Nanobody design against a LytTR family transcriptional regulator

The target is a LytTR family transcriptional regulator from Chitinophagaceae, possibly a single domain of it: MDQQEWKACAFPHPEKYKRRFLIRINEKLIPIGVEDIAYFFVDNNITFIRTTDDKRYVLEHSLTELQSLLDPAQFFRINRAHLICFNAITGITVHHSGRLRLTLVPPFREEVFVSRDKVPDFKRWIGG

The starting binder is a nanobody, numbered sequentially along its chain: EVQLVESGGGQVETGGSLRLSCQASGSNPNSYNRAWFRQRPGKEREFVATINRGGTSTTYGSSVKGRFTISRDNAKSTVYLQMNSLKPEDTAVYYCYAWRYRGNSWGQGTQVTVSS

Here is the predicted structure of the unmutated complex.
């Protein structure tokens, strides 16, 4: 058996990143694909999914846990309350506080900021 | 990837109506969520409306809700923005936007001018 062939077969990576979340609402189970998630946010210590079709679902995960489960090329933790998909960002504005203000799609009810300490990493993440 | 072409811009009187179109071409254009944004003179680009890839959900910016309607016709790979009760404040370059998990595209924009 060829060593290279065995290594290729022995190292097919299982999916390294989460592909779906299974959401439970009462007795219903709803699968939400990661490709349909615009961003995650925290409100009153509850983690929510915001979908591209503007629906909200509760998750049990913390944003820190979600960071380890999701592809970092596609999702970035911009502050302690938001984990954003790259393609949900539609505008980036410098704020006088040294933070960056983001416009998102679907829009978030409040202003969304990249925290000051994350700005250098965010710029690297956006620019490549 | 997809390419977006806006049309239907122009000049209209206050209180008038205008319908913008955004046709998508390229690979799998109907798999994208679509949106309209606008940039008013001296202002940042701002959200106007969005419609999901299935056409089942829409969201509007507060300044246009009740006056503007986004819709899509997947047979033509086209998204529309019906703009009613236009105001001078609606004067802007309107951009269409398409996005999905791994890919996005902007149109080049179409000018809408609402005269007093």
């Amino acid at each position: 058996m060829d060593q290279q062939e065995w290594k290729a077969c022995a190292f097919p990576h299982p999916e390294k990143y989460k592909r779906r979340f299974l959401i439970r609402i009462n007795e219903k189970l709803i699968p939400i694909g990661v490709e349909d998630i615009a961003y995650f946010f925290v409100d009153n210590n509850i983690t929510f999914i915001r979908t591209t079709d503007d629906k909200r679902y509760v998750l049990e995960h913390s944003l820190t846990e979600l960071q380890s489960l999701l592809d970092p090329a596609q999702f970035f933790r911009i502050n302690r309350a938001h984990l954003i998909c790259f393609n949900a960002i539609t505008g980036i504005t410098v704020h006088h506080s040294g933070r960056l203000r983001l416009t998102l799609v679907p829009p978030f009810r409040e202003e969304v900021f990249v925290s000051r300490d994350k700005v250098p990493d965010f710029k690297r993440w956006i620019g490549g | 990837e997809v390419q977006l072409v806006e049309s239907g811009g122009g000049q209209v009187e206050t209180g008038g109506s205008l319908r913008l179109s955004c046709q998508a071409s390229g690979s799998n254009p109907n798999s994208y969520n679509r949106a309209w944004f606008r940039q008013r003179p001296g202002k940042e680009r701002e959200f106007v409306a969005t419609i999901n890839r299935g056409g089942t959900s829409t969201t509007y910016g507060s300044s246009v809700k009740g006056r503007f309607t986004i819709s899509r016709d997947n047979a033509k790979s086209t998204v529309y923005l019906q703009m009613n009760s236009l105001k001078p404040e609606d004067t802007a370059v309107y951009y269409c936007y398409a996005w999905r998990y791994r890919g996005n595209s902007w149109g080049q924009g179409t000018q809408v001018t609402v005269s007093s």

Every structure and binding outcome here is a prediction from modeled complexes, not a measurement.

Design 1 makes R34M+R53K+G54K+G103S in the binder. Arg53 in CDR2 forms a salt bridge with target Asp36, Gly103 in CDR3 grazes target Asn87, and Arg34 in CDR1 and Gly54 in CDR2 have no steady contact. Scored against the target, the variant shows a predicted loss in affinity relative to the start. It has no reliable docked position, and no single mutation can be blamed.

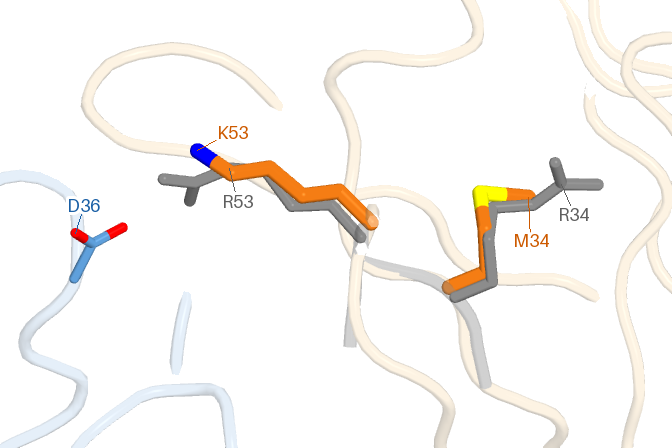
R53K and R34M with target Asp36, showing old side chains in gray, new ones in orange and target residues in blue. In every panel, a dashed line is a polar contact in that particular model; the text goes by what most predictions agree on, which may be fewer bonds.

Design 2 tries Y101H. The binder's Tyr101, in CDR3, rests against target Val34, Glu35, Gln74, Phe75 and Cys85, and its backbone hydrogen-bonds to target Asn87. With histidine here, the binder is expected to underperform the best design so far, still the starting one. Its placement becomes uncertain, perhaps because the more polar ring suits this partly hydrophobic patch poorly.

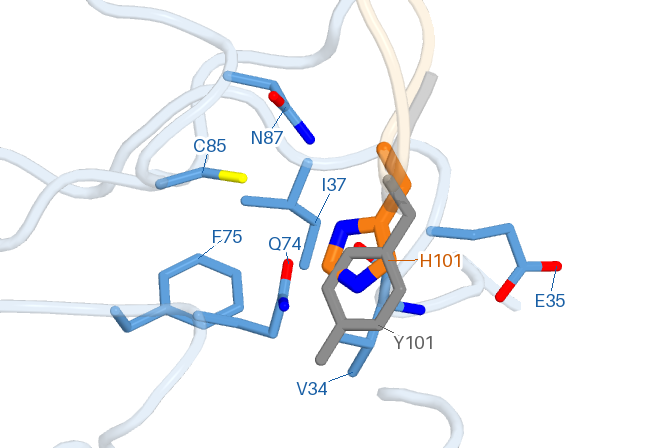
Y101H with target Val34, Glu35, Gln74, Phe75, Cys85 and Asn87.

Design 3 combines N33L+N52K+R53L+R100N. The binder's Asn33 in CDR1 brushes target Thr52, Asn52 in CDR2 leans on target Asp53, Arg53 pairs with target Asp36, and the backbone of Arg100 in CDR3 bonds to target Asn87. Swapping these in is predicted to leave a weaker binder. No dependable complex emerges. Leucine cannot form the salt bridge, but that is only one possible cause.

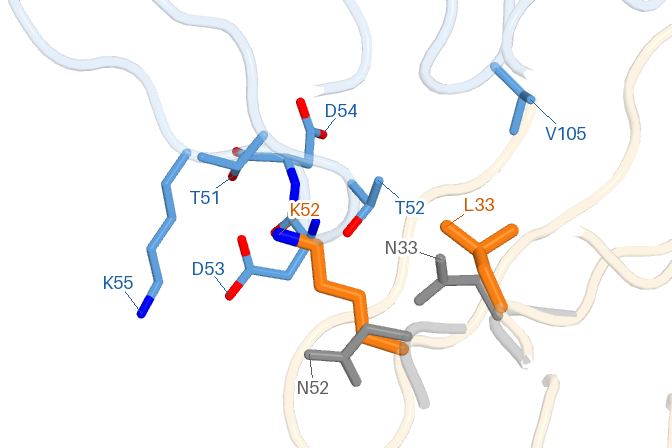
N52K and N33L, overlaid on the earlier design's pose, near target Thr52, Asp53 and Asp54.

Design 4 tries T59K in CDR2, where the binder's threonine hydrogen-bonds to target Asp54. With lysine, the binder is modeled to grip the target about the same, and the mutation is not kept. Lys59 makes a salt bridge with target Asp54 and lies against both it and Pro107. An exposed charge pair pays for shedding water, which may explain the even trade.

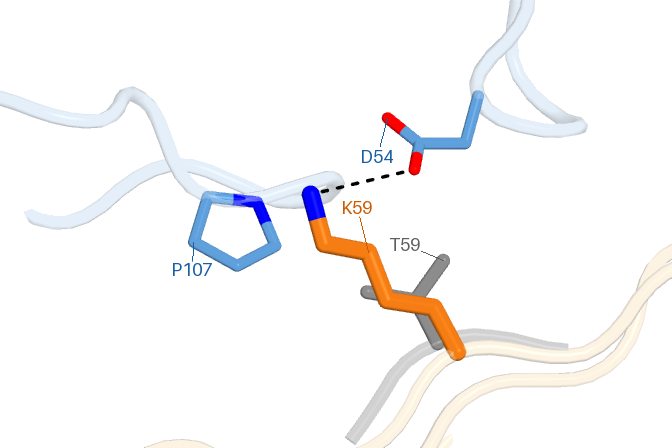
T59K with target Asp54 and Pro107.

Design 5 tries S57Q in CDR2. The binder's Ser57 sits against target Asp53 and hydrogen-bonds to its backbone. The computed result is a loss in affinity. The binding arrangement is no longer well defined, and a likely reason is that glutamine is too long for so close an approach.

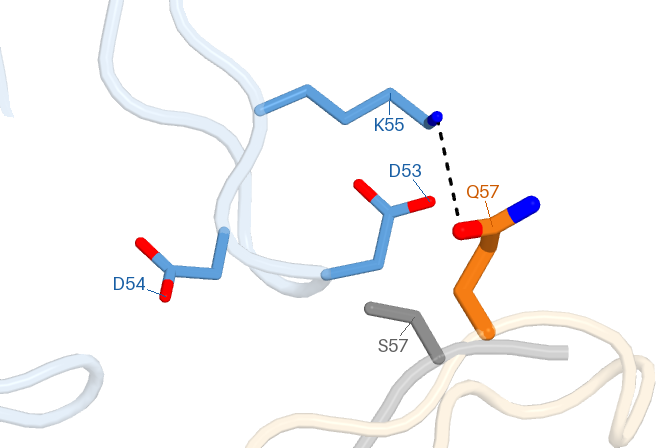
S57Q with target Asp53, Asp54 and Lys55.

Design 6 combines N52F+R53M+Y101D+G103A. In the binder, Asn52 and Arg53 meet target Asp53 and Asp36 respectively, Tyr101 covers the target's Val34 and Phe75 patch, and Gly103 skims target Asn87. With these mutations included, the binder is expected to trail the best design so far. It cannot be placed with confidence. Losing a salt bridge and putting an acid near target Glu35 could both contribute.

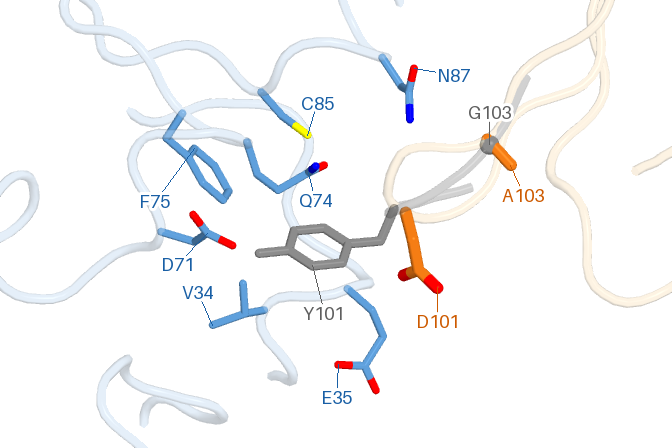
Y101D and G103A, overlaid on the earlier design's pose, near target Val34, Glu35, Phe75 and Asn87.

Design 7 tries S57N, again replacing the binder serine that bonds to the backbone of target Asp53. Swapping in asparagine is predicted to weaken binding. The model finds no trustworthy fit. Asparagine can hydrogen-bond and is shorter than glutamine, but it is still bulkier than serine, so crowding is again plausible.

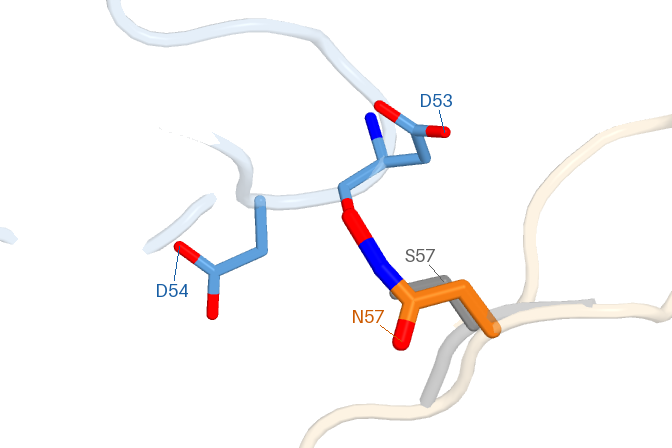
S57N with target Asp53 and Asp54.

Design 8 tries R100S. The binder's Arg100 reaches target Asn87 only through a backbone hydrogen bond. With serine, the binder is modeled to grip the target worse, and its position is unresolved. The contacts do not explain this, since serine offers the same backbone. Arginine may support the loop's shape or contribute useful charge.

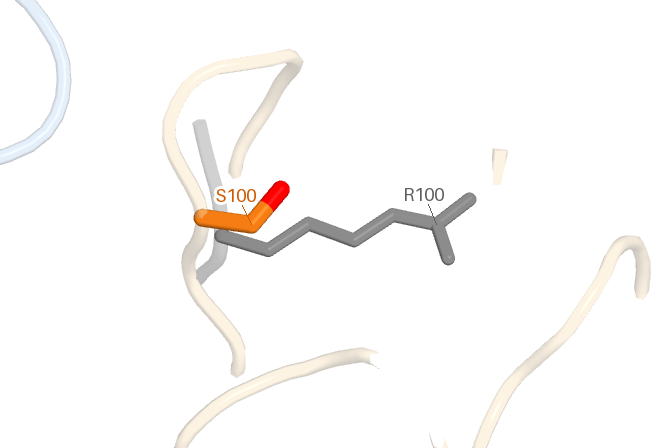
R100S, with no target residue close enough to be drawn.

Design 9 combines N52R+Y97N+Y101K+G103S. The binder's Tyr97 in CDR3 bonds to the backbone of target Asn87 and lies on target Thr90. Binder Asn52 meets target Asp53, Tyr101 covers the Phe75 patch, and Gly103 lightly touches Asn87. The prediction is a loss in affinity. No convincing complex forms. Removing both tyrosines may sacrifice packing, though their effects are not separated from the rest.

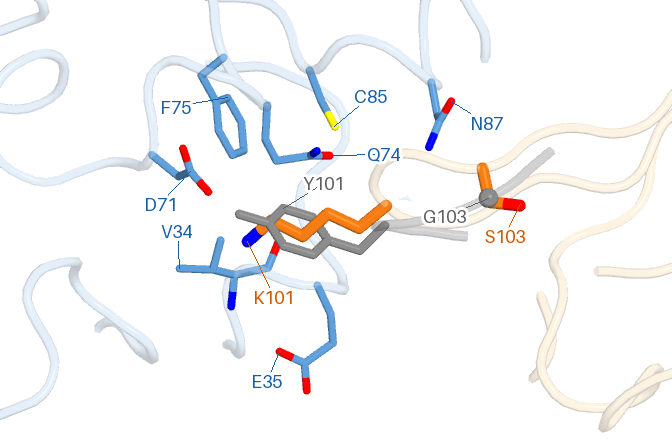
Y101K and G103S, overlaid on the earlier design's pose, near target Val34, Glu35, Phe75 and Asn87.

Design 10 tries G54K alone, at a binder glycine with no lasting target contact. With it included, the binder is expected to outbind the best design so far, and G54K is carried forward. Lys54 makes no steady contact either, and binder Glu44 loses its hydrogen bond and packing with target Thr93. Contacts therefore do not explain the gain. Long-range attraction to the target's acidic residues or a change in CDR2 shape might.

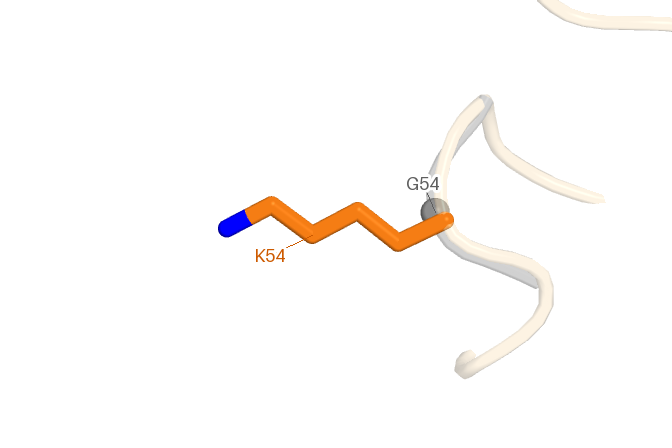
G54K, with no target residue near enough to be shown.

Design 11 adds R53K+T59Y+W99Y+N104S. The binder's Arg53 pairs with target Asp36, and Thr59 bonds to target Asp54. In CDR3, Trp99 nestles among target Ala38, Thr52, Asn87, Ala88 and Val105, while Asn104 bonds to target Asn87. These swaps are predicted to leave a much weaker binder. It has no clear docking position. Shrinking the well-packed tryptophan is a reasonable suspect, but it is not tested alone.

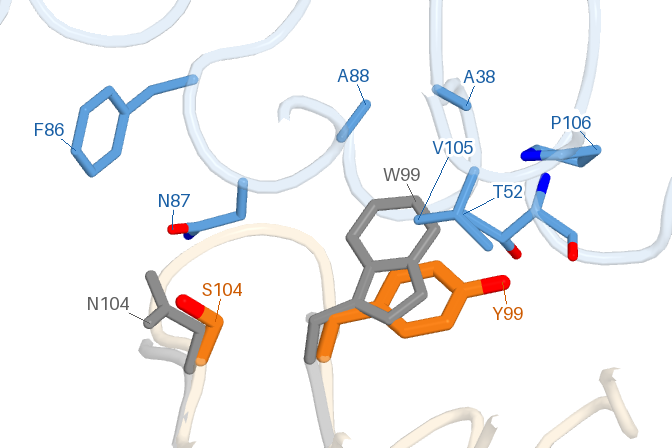
W99Y and N104S, overlaid on the earlier design's pose, near target Ala38, Thr52, Asn87, Ala88 and Val105.

Design 12 adds only G103S, where the binder's glycine just reaches target Asn87. The binder is modeled to grip the target far worse, and its placement is unreliable. So slight a contact explains little. Glycine allows backbone angles that other residues resist, and CDR3 may need that freedom in its present sequence.

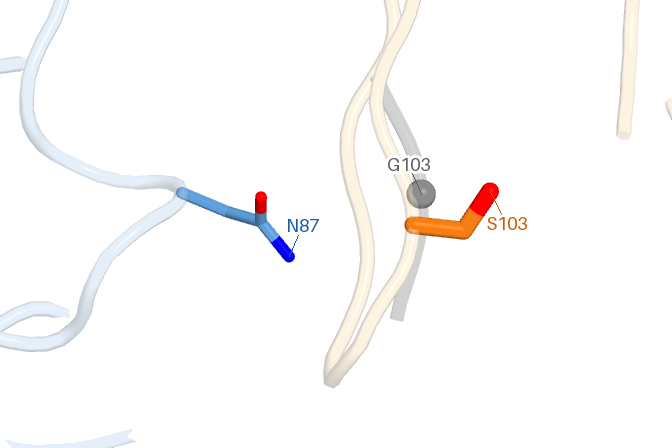
G103S with target Asn87.

Design 13 adds Y101D. The binder's tyrosine lies against target Val34, Glu35, Gln74 and Phe75, with its backbone bonded to target Asn87. The variant shows a large predicted loss in affinity. No credible pose remains. Aspartate probably gives up hydrophobic contact while bringing negative charge close to target Glu35.

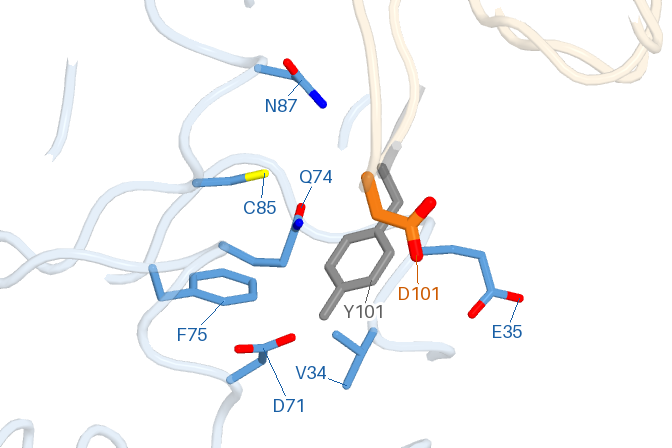
Y101D with target Val34, Glu35, Gln74, Phe75 and Asn87.

Design 14 adds S57G, removing the binder side chain that touches target Asp53 and bonds to its backbone. The binder is expected to outbind the best design so far by a wide margin, and S57G is kept alongside G54K. Gly57 hardly meets target Asp53, but binder Phe47 and Thr50 now reach target Val105, and binder Asn52 reaches target Thr52. Removing bulk seems to let the surrounding surface settle closer, consistent with the losses for glutamine and asparagine.

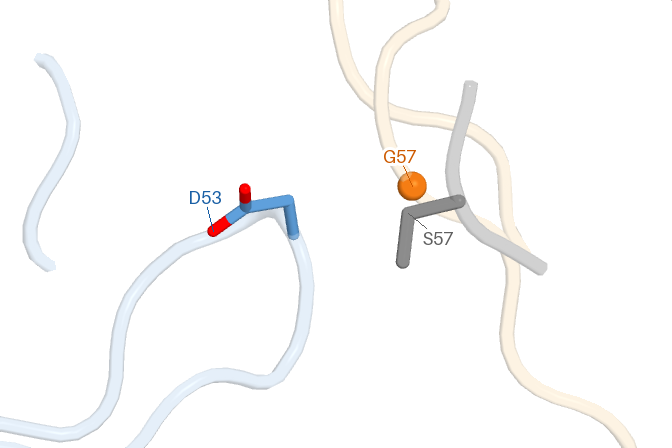
S57G with target Asp53.

Design 15 tests G103S on this new background, where the backbone of binder Gly103 hydrogen-bonds to target Asn87. Swapping in serine is predicted to leave a far weaker binder. Yet Ser103 keeps that bond, and binder Glu44 regains its bond to target Thr93. The contacts do not account for the loss, which may reflect strain in the loop as it stands.

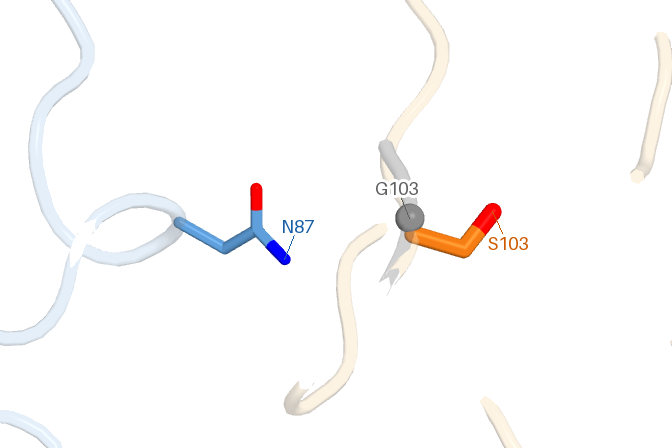
G103S on the G54K+S57G background, with target Asn87.

Design 16 adds N33I+N52T+T59N+R100S. The binder's Asn33 and Asn52 both lie against target Thr52, and Asn52 also meets target Asp53. Binder Thr59 bonds to target Asp54, and the Arg100 backbone to target Asn87. The modeled grip is far worse. The complex is poorly defined. R100S is unfavorable alone in design 8, but the other mutations may share the blame.

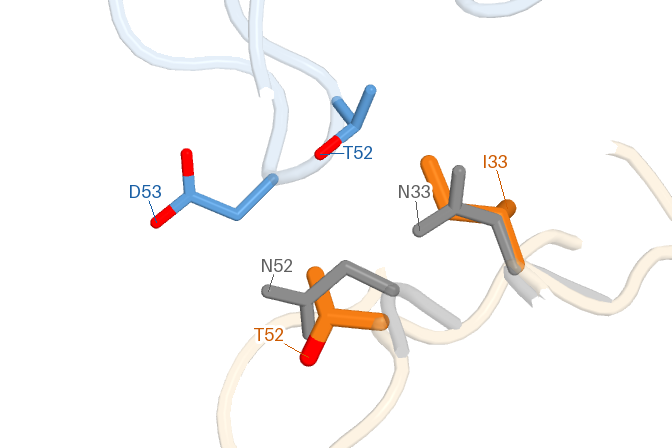
N52T and N33I, overlaid on the earlier design's pose, near target Thr52 and Asp53.

Design 17 adds T59K+Y101I+G103S+N104G. The binder's Thr59 bonds to target Asp54 and Tyr101 covers the Phe75 patch, while Asn104 and the Gly103 backbone both bond to target Asn87. The variant shows a predicted gain in affinity, and all four mutations are kept. Lys59 forms a salt bridge with target Asp54 and touches Pro107. Ile101 preserves the tyrosine's packing and backbone bond, and binder Asn33 gains a hydrogen bond to target Thr52. Ser103 and Gly104 only graze target Asn87. The new glycine may restore flexibility that G103S removes, but no mutation can be credited individually.

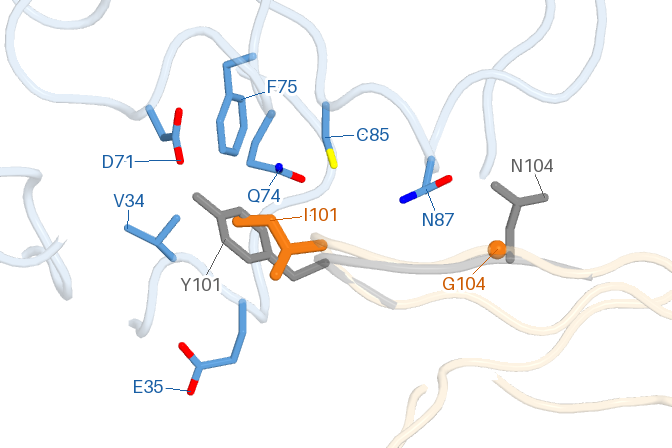
Y101I and N104G with target Val34, Glu35, Gln74, Phe75 and Asn87.

The best design overall is design 17, carrying G54K+S57G+T59K+Y101I+G103S+N104G. It has a confidently modeled interface and is predicted to bind far better than the start.

Final sequence: EVQLVESGGGQVETGGSLRLSCQASGSNPNSYNRAWFRQRPGKEREFVATINRKGTGTKYGSSVKGRFTISRDNAKSTVYLQMNSLKPEDTAVYYCYAWRIRSGSWGQGTQVTVSS

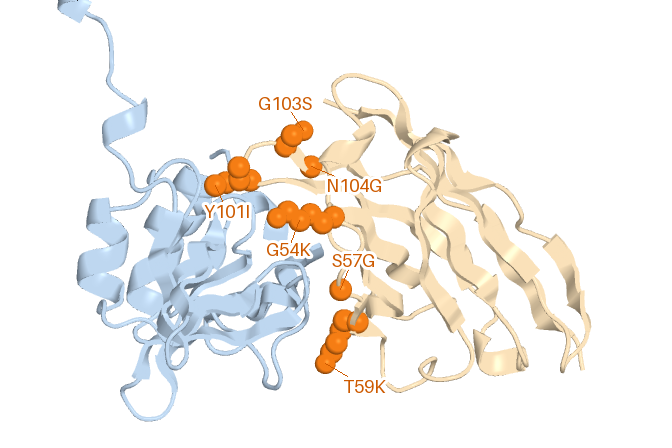
The final complex, with the target in pale blue, the binder in pale orange and side chains that differ from the start as orange spheres.

The predictions favor a binder whose CDR3 gathers around target Asn87, with hydrogen bonds from Tyr97 and the backbones of residues 100 and 101. Binder Trp99 supplies a large ring between target Ala38, Ala88 and Val105. Binder position 101 suits a hydrophobic side chain, tyrosine or isoleucine, against target Val34 and Phe75. The framework contributes too: Phe37 and Trp106 cover target Thr90, Phe47 covers target Val105 and Pro107, and Glu44 pairs with target Arg101.

In CDR2, the predictions favor glycine at 57, beside target Asp53, and lysine at 54, despite its lack of direct contact. Binder Arg53 pairs with target Glu35 and Asp36, though its value is never isolated. Binder Lys59 complements target Asp54 but is neutral when tried alone.

The changes to avoid, on these predictions, are side chains larger than serine at binder position 57, histidine or aspartate at 101, and serine at 100. Serine at 103 is also disfavored on its own, and appears in an improved design only with accompanying mutations that include glycine at 104.